# Shaping a nanobody against MutT

A helix glutamate stands out at this binding site, with an acidic loop on one side and a pair of leucines on the other. The target is the 8-oxo-dGTP pyrophosphatase MutT, a NUDIX family protein from Chloroflexota, and the binder is a 116-residue nanobody.

Target sequence: MNSVGQKFIRHFTATGFVVNNNSLLLHWHSKVKAWLPPGGHIERNEDPTEALLREVLEETGLVVEILQSEHNLGFEYPKQIPPPFTILIEDINDNEIGEHQHIDMIYFCTPTRHKDVFTDLNPGWLWVKKEDLDKGLPLKNHKGDLDIPPEDVLILASHAFKAVNLIG

Starting binder: EVQLVESGGGLVQAGGSLRLFCAASGFTYSSSISAWLRQAPGKRREWVALIYGPIFQSYADSVKDRFTISRDNAKNTVSLQMNSLKPEDTAIYFCARLKNSFRWLWGQGTQVTVSS

Computed backbone of the complex, before any changes:
């Protein structure tokens, strides 16, 4: 298909790298066929931090908090929200809308530290040990297939572990 | 110190309704996200409902179409209307509000008991 005159589709998304006990939260995404962290589209009138916290809670059942930003400038006005760790442009092809891109805002998170809050993970979510990710060990999905997480997930996971260890 | 206080819990027969309220004491906060969670005996706390942004609500599948979360900015409260209650809805219900996109504030909870 010729790109001349064709509209270019981009969606804004937020993705959360949730770290706990030296482990990263991943699931097998059946549509993308990859081990991915939680995340999803930023809805109309939603800011990226709202979208992230909502998507993580809805998808995984966990109540999480975004790692405190070193860029807190002390605004009373306008309201400052945490910037993402980085922003990625990802090429996506799905059955409903075909080829498009996600502008994906990456956040690092930990489960809430409130003493009385213990939530169960929704089915399909796994805590994957840092050591296993570092070794490139394949993970088994629900069908018994073995796959390693995508390279960008592994790179971001390494940064997420470093970020949590620096504050901890 | 800012605290959240839940109210409106109690005993109700199956099929009945209750309305829970969550009030903030000690501050006025323009919260972007408020949530209700619940904890049944012997179970871990689970998410029930979210309200975020000006018009968005989201619900756990187990309560969808029976529960409604709403916000009253004038009273600085969040409420949960619970209809068609079932014995499995028996739990301590906790409200939570996001503070500064970093931390959740929690209430102490209110007991809801649904008799068969």
């Amino acid at each position: 298909m010729n790109s001349v005159g064709q509209k270019f589709i981009r969606h804004f998304t937020a993705t959360g790298f949730v770290v706990n006990n030296n482990s990263l939260l991943l699931h097998w995404h059946s549509k993308v066929k990859a081990w991915l962290p939680p995340g999803g589209h930023i809805e109309r009138n939603e800011d990226p931090t709202e979208a992230l916290l909502r998507e993580v809670l809805e998808e995984t059942g966990l109540v999480v908090e975004i790692l405190q930003s070193e860029h807190n400038l002390g605004f009373e006005y306008p309201k400052q929200i945490p910037p993402p760790f980085t922003i990625l442009i990802e090429d996506i092809n799905d059955n409903e809308i075909g080829e498009h891109q996600h502008i994906d805002m990456i956040y690092f998170c930990t489960p809430t530290r409130h003493k009385d809050v213990f939530t169960d993970l929704n089915p399909g979510w796994l805590w994957v040990k840092k050591e296993d990710l570092d070794k490139g060990l394949p993970l088994k999905n629900h069908k018994g297939d073995l796959d390693i997480p995508p390279e960008d997930v592994l790179i971001l996971a390494s940064h997420a572990f470093k970020a949590v260890n620096l504050i901890g | 110190e800012v605290q959240l206080v839940e109210s409106g819990g109690g005993l109700v027969q199956a099929g009945g309704s209750l309305r829970l309220f969550c009030a903030a004491s000690g501050f006025t906060y323009s919260s972007s996200i408020s949530a209700w969670l619940r904890q049944a005996p012997g179970k871990r706390r689970e998410w029930v409902a979210l309200i975020y942004g000006p018009i968005f609500q989201s619900y756990a599948d187990s309560v969808k179409d029976r529960f409604t979360i709403s916000r009253d900015n004038a009273k600085n409260t969040v409420s949960l209307q619970m209809n068609s209650l079932k014995p499995e809805d028996t739990a301590i219900y906790f409200c939570a509000r996001l503070k500064n996109s970093f931390r959740w504030l929690w209430g102490q909870g209110t007991q809801v008991t649904v008799s068969s």

All structures and binding changes here are computed predictions, not measurements. Numbering runs sequentially along each chain, without an antibody scheme. Replacements are always in the binder, and each mutant is made from the running best, initially the starting binder.

## 1. S58A

Binder S58, in CDR2, hydrogen-bonds to target E58. Does S58A raise predicted binding?

It doesn't; it lowers it. No reliable pose emerges, but alanine lacks the hydroxyl, so the lost hydrogen bond is a likely cause.

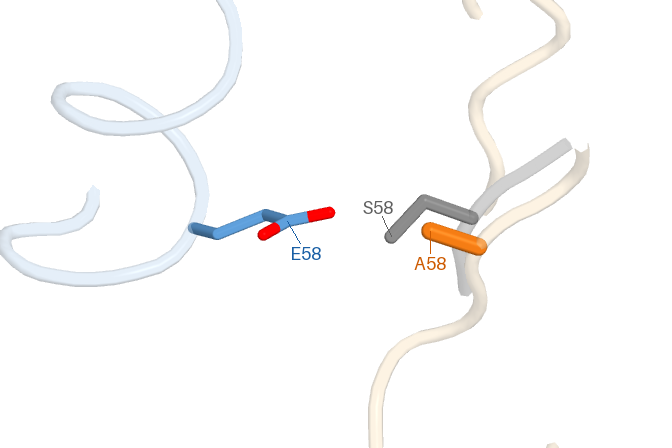
S58A beside target E58, with the old side chain gray, the new one orange and the target blue. Dashes in these pictures mark polar contacts in a single prediction; some don't hold up in repeat predictions, and the text doesn't count them.

## 2. L50F+F102W

L50 in CDR2 touches target R54 and L57, while F102 in CDR3 touches target Q68 and P82. Is it true, as a colleague thinks, that L50F+F102W is predicted to bind more poorly?

Yes, far more poorly, with no dependable pose. Either larger side chain may crowd the interface.

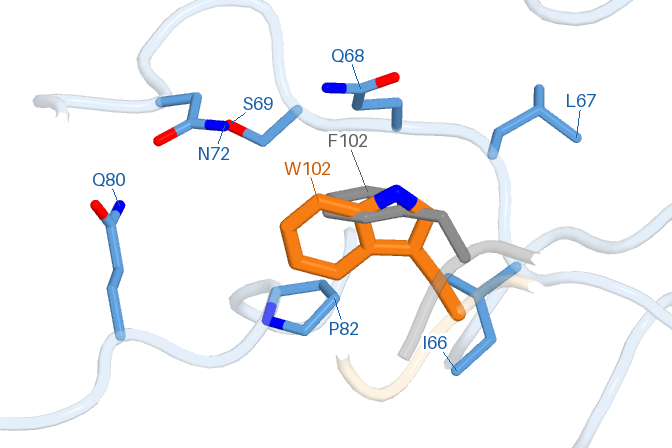
F102W near target I66, Q68 and P82.

## 3. Y52R+F102Y

Y52 in CDR2 rests against target E46 and R54, and binder F102 against target Q68 and P82. Does Y52R+F102Y show enhanced predicted affinity?

No, it is comparable. R52 forms a salt bridge with target E46 and a hydrogen bond to target R44's backbone, while Y102 hydrogen-bonds to target Q68 and, backbone to backbone, I66. Repulsion between R52 and target R54 may offset these gains. Neither replacement is kept.

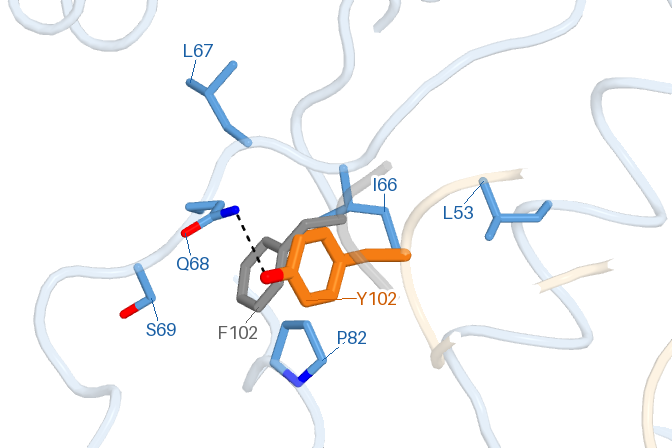
F102Y among target L53, I66, Q68 and P82.

## 4. F56R+W104D

F56 in CDR2 touches target R44 and N45. W104 in CDR3 lies against target V63 and E65 and hydrogen-bonds to V64's backbone. Would switching to F56R+W104D improve modelled binding?

No, it is a large setback, and the pose is uncertain. Burying aspartate in place of tryptophan near target E65 is probably costly, though F56R may contribute.

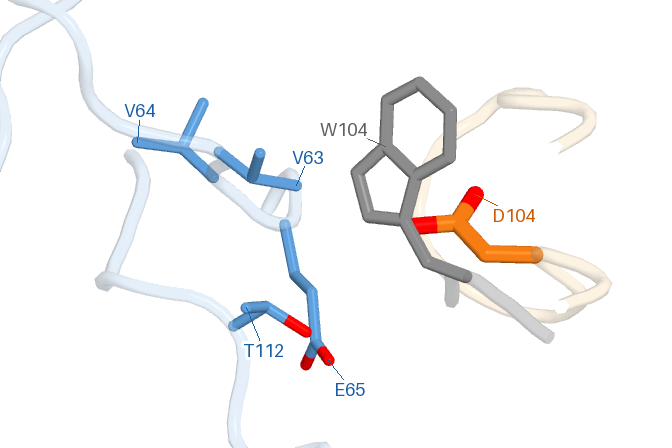
W104D beside target V63, V64 and E65.

## 5. Y52D

Binder Y52 contacts target E46 and R54. If Y52D were made, would predicted binding suffer?

Yes, severely. No trustworthy pose results, but aspartate plausibly gives up the ring's packing while bringing negative charge toward target E46 and E50.

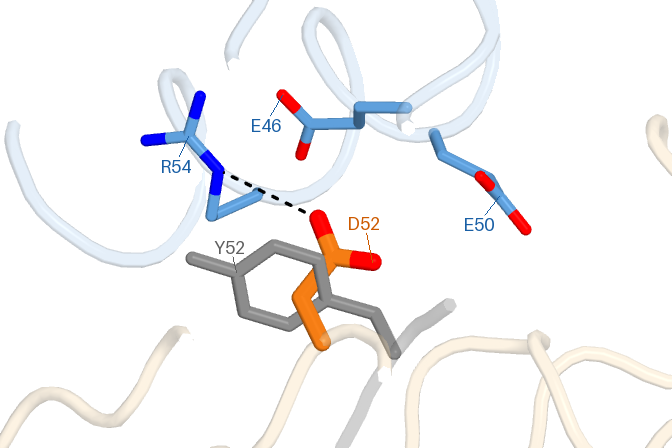
Y52D with target E46, E50 and R54.

## 6. I33D

I33 in CDR1 sits against the target helix at E50 and L53. Does I33D raise computed binding?

It doesn't; it lowers it sharply, leaving the binder's placement unclear. A carboxylate probably suits neither the neighbouring glutamate nor the nonpolar leucine.

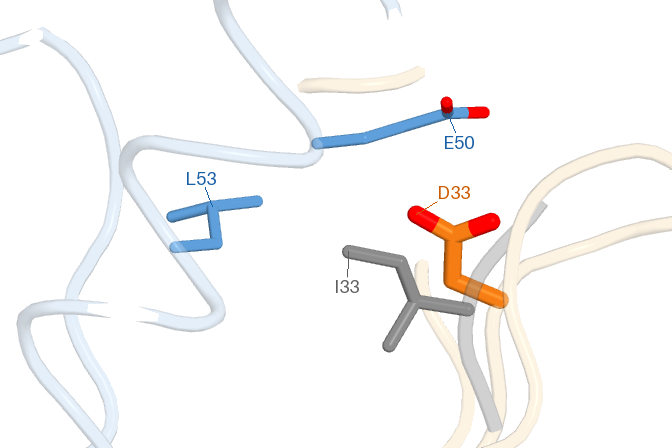
I33D beside target E50 and L53.

## 7. L50Y+F56V

Binder L50 touches target R54 and L57, and binder F56 touches target R44 and N45. Is a colleague justified in expecting weaker binding from L50Y+F56V?

Yes, predicted binding is far weaker. Without a reliable pose the cause is open: tyrosine may be too bulky against the helix, or valine too short to reach the loop.

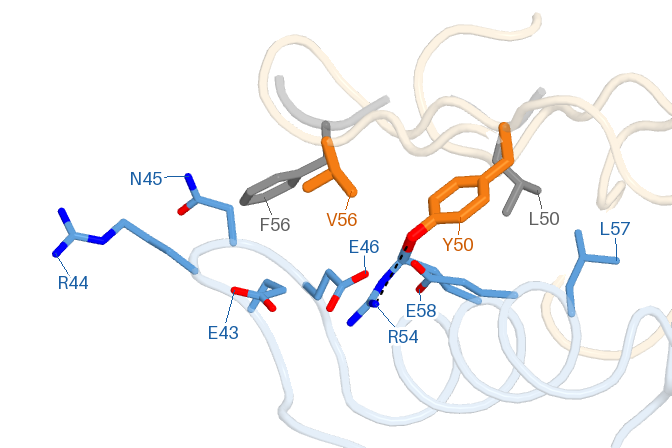
L50Y+F56V near target R44, N45, R54 and L57.

## 8. R103D

R103 in CDR3 leans on target E65. Does R103D enhance modelled affinity?

No, it is comparable, and the mutant is set aside. D103 lies near the like charge of target E65 without an evident net penalty, suggesting that this side chain contributes little.

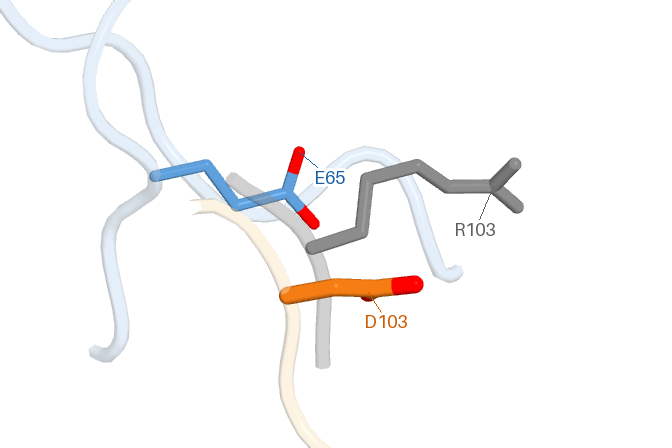
R103D next to target E65.

## 9. S58M+F102L

Binder S58 hydrogen-bonds to target E58, and binder F102 meets target Q68 and P82. Would S58M+F102L improve on the running best?

No, it is a predicted setback, with no settled pose. Losing the hydroxyl may hurt, as with S58A, but the effect of losing the ring cannot be separated from it.

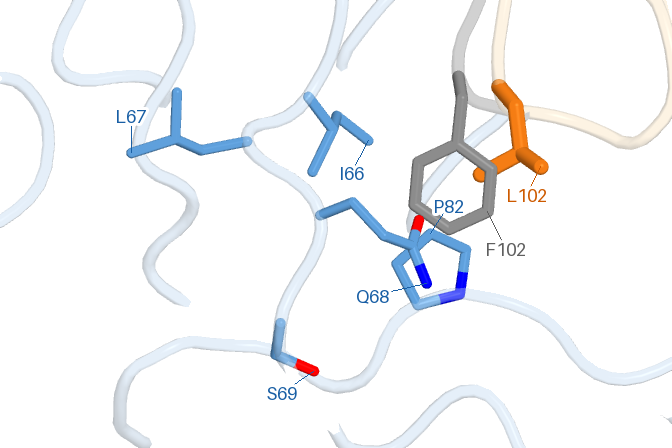
F102L near target I66, Q68 and P82.

## 10. N100G

N100 in CDR3 has no lasting contact with the target. If N100G were made, would binding suffer?

No, predicted binding improves greatly, and this mutant becomes the running best. G100's backbone hydrogen-bonds to target E50 and K79. Binder L98 gains contact with target E50, and binder W104 reaches target L57 but loses its bond to V64. Glycine probably lets the loop adopt a closer-fitting shape.

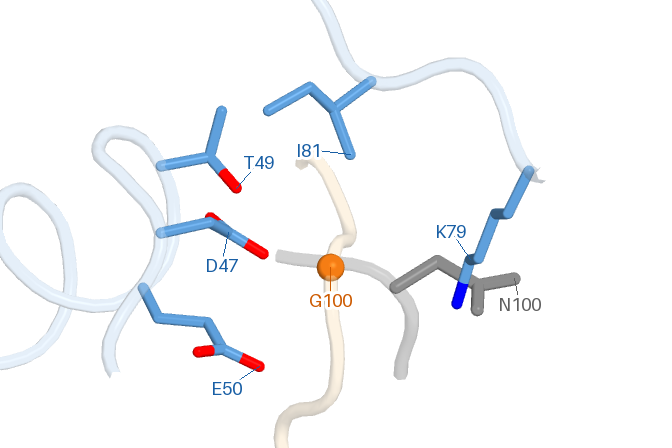
N100G near target T49, E50 and K79, with the old binder laid onto the new pose.

## 11. S101T

In CDR3, the backbone of S101 hydrogen-bonds to target T49. Does S101T raise predicted binding?

It doesn't; binding drops steeply and the pose becomes uncertain. Threonine's branched side chain may fit poorly with the neighbouring residues as they now stand.

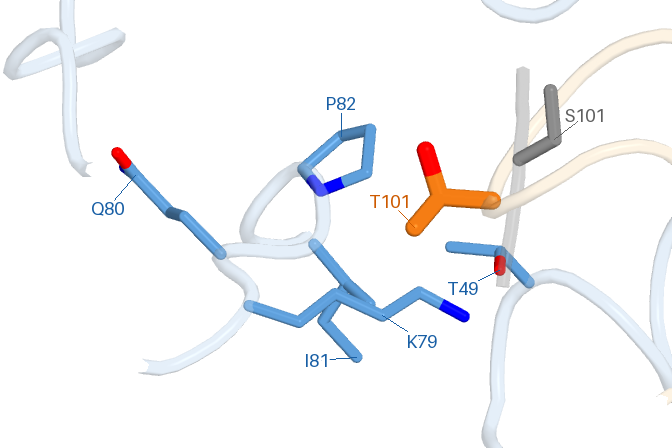
S101T among target T49, K79, I81 and P82.

## 12. S58K

Binder S58 still hydrogen-bonds to target E58. Is it true, as a colleague suspects, that S58K binds more poorly in the model?

Yes, far more poorly. K58 forms a salt bridge with target E58 but also approaches positively charged target R54. That repulsion, or the extra length, may outweigh the new pairing.

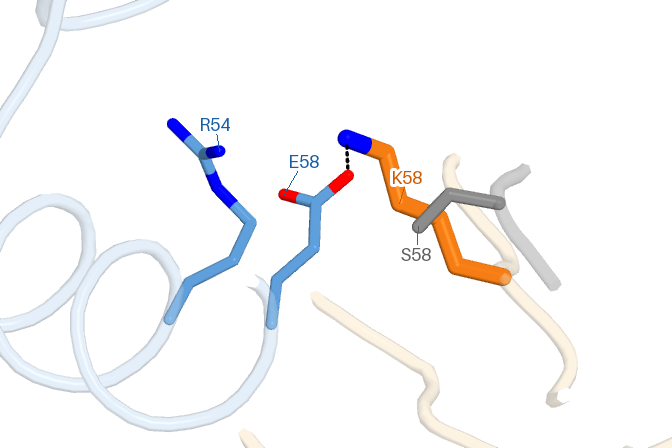
S58K with target R54 and E58.

## 13. I33L+K99D

Binder I33 now touches target E46 and E50, and the backbone of K99 in CDR3 hydrogen-bonds to target K79. Does I33L+K99D show enhanced predicted affinity?

Yes, and both replacements enter the running best. L33 contacts target E50 and R54, while D99 makes no stable contact. Binder S31 and S32 gain hydrogen bonds to target E50, although CDR3 loses contacts with target T49, I66 and Q68. A better-seated CDR1 may explain the gain, but neither replacement can be credited alone.

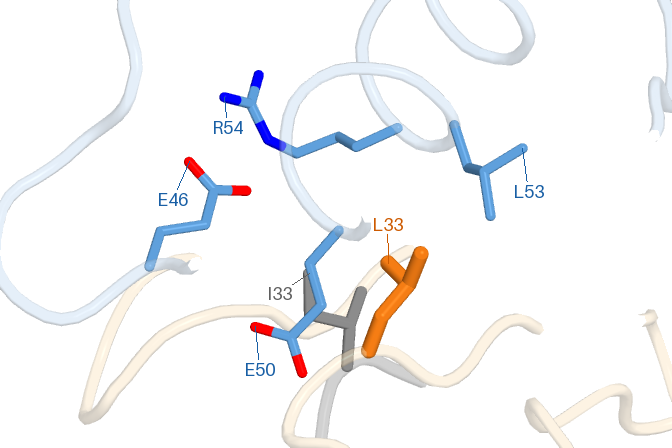
I33L among target E46, E50, L53 and R54.

## 14. S30R+L50F

S30 in CDR1 only grazes target K79, and binder L50 now rests on target E58. Would swapping the running best for S30R+L50F improve binding?

No, it is a large predicted setback, without a dependable pose. Every mutant with a ring at binder position 50 fares badly, suggesting crowding, although each carries a second replacement.

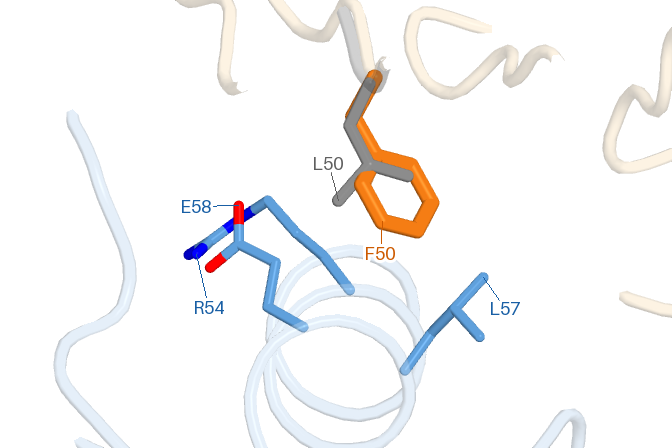
L50F beside target R54, L57 and E58.

## 15. S31Y

S31 in CDR1 hydrogen-bonds to target E50. If S31Y were made, would computed binding suffer?

No, it holds steady, and the running best is unchanged. Y31 hardly reaches target E50, and binder S32 loses its bonds there too. Binder Y29 and the L33 backbone bond to that glutamate instead, which may compensate.

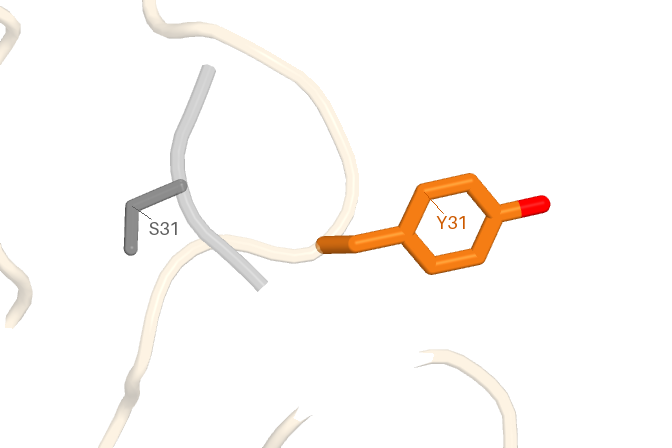
S31Y, with the old binder laid onto the new pose and no target residue close enough to draw.

## 16. Y29D+W104E

Y29 in CDR1 lies against target K79. Binder W104 touches target L57 and V63 and again hydrogen-bonds to V64's backbone. Does Y29D+W104E raise modelled binding?

It doesn't; it lowers it greatly, and no clear pose remains. As with W104D, an acid probably suits this nonpolar patch poorly, but Y29D may share the blame.

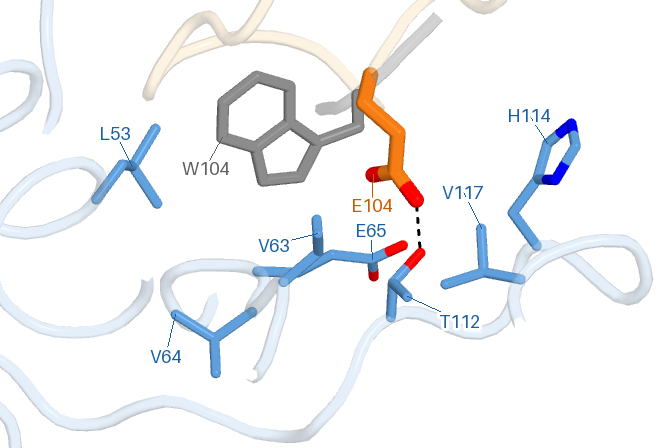
W104E near target L53, V63, V64 and E65.

## 17. Y52D+S58R

Binder Y52 rests on target R54, and binder S58 hydrogen-bonds to target E58. A colleague expects Y52D+S58R to bind more poorly; does the prediction agree?

Yes, by a wide margin. D52 forms a salt bridge with target R54, and R58 another with target E58, but D52 also sits near target E46 and E50. Repulsion, the lost ring and arginine's bulk may together outweigh both bridges.

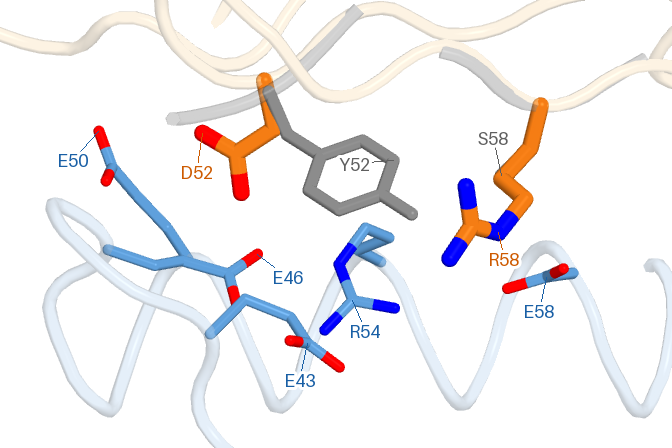
Y52D+S58R with target E46, E50, R54 and E58.

## 18. S101T+F102Y

Binder S101 now just brushes target Q68, and binder F102 lies against target I81 and P82. Does S101T+F102Y show enhanced predicted affinity?

Yes, and it becomes the running best. T101's backbone hydrogen-bonds to target Q68. Y102 hydrogen-bonds to target D47 and nestles among T49, E50, L53, I81 and P82. Since S101T alone hurts in mutant 11 and F102Y brings no net gain alongside Y52R, the benefit probably depends on their pairing or on the intervening replacements.

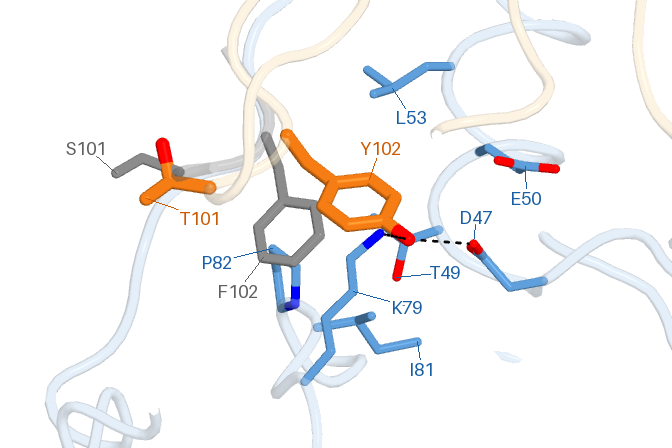
S101T+F102Y among target D47, T49, E50, L53, I81 and P82.

## What this target wants

The best design overall carries I33L+K99D+N100G+S101T+F102Y. It is predicted to bind far better than the start, with a confidently modelled interface.

Final binder: EVQLVESGGGLVQAGGSLRLFCAASGFTYSSSLSAWLRQAPGKRREWVALIYGPIFQSYADSVKDRFTISRDNAKNTVSLQMNSLKPEDTAIYFCARLDGTYRWLWGQGTQVTVSS

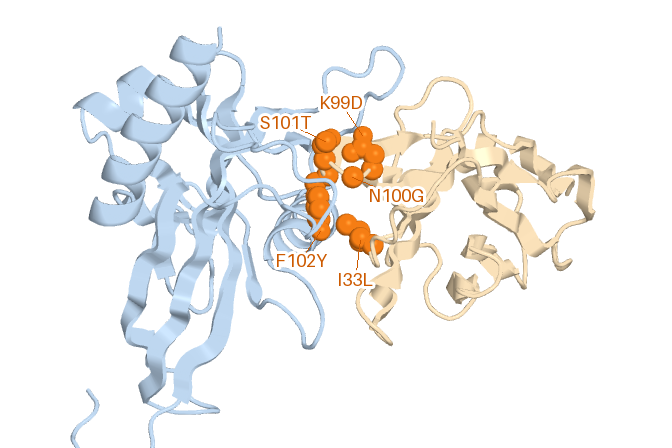
The whole final complex, with the target pale blue, the binder pale orange and side chains that differ from the start as orange spheres.

The predictions favor neutral hydrogen-bond donors facing the target's acids: binder S31 and S32 at target E50, binder S58 at target E58, and binder Y102 at target D47. Along the target helix they favor leucines at binder positions 33, 50 and 98, with Y52 against target R54. Binder W104 covers target L57 and V63, flanked by framework W47 and W106, while framework R44 and R45 hold the target loop from D116 to D120. Those framework contacts go untested.

Glycine at binder position 100 gives the only predicted gain traceable to one replacement, and threonine at 101 is favored only in the final loop, beside Y102. Binder positions 31 and 103 tolerate the changes tried.

The predictions disfavor aspartate at binder positions 33 and 52 and every tested alternative to S58. Paired replacements also cast doubt on rings at 50 and acids at 104. Nor is a new salt bridge enough: where the target's positive and negative charges lie close together, the predictions favor a snug, neutral side chain.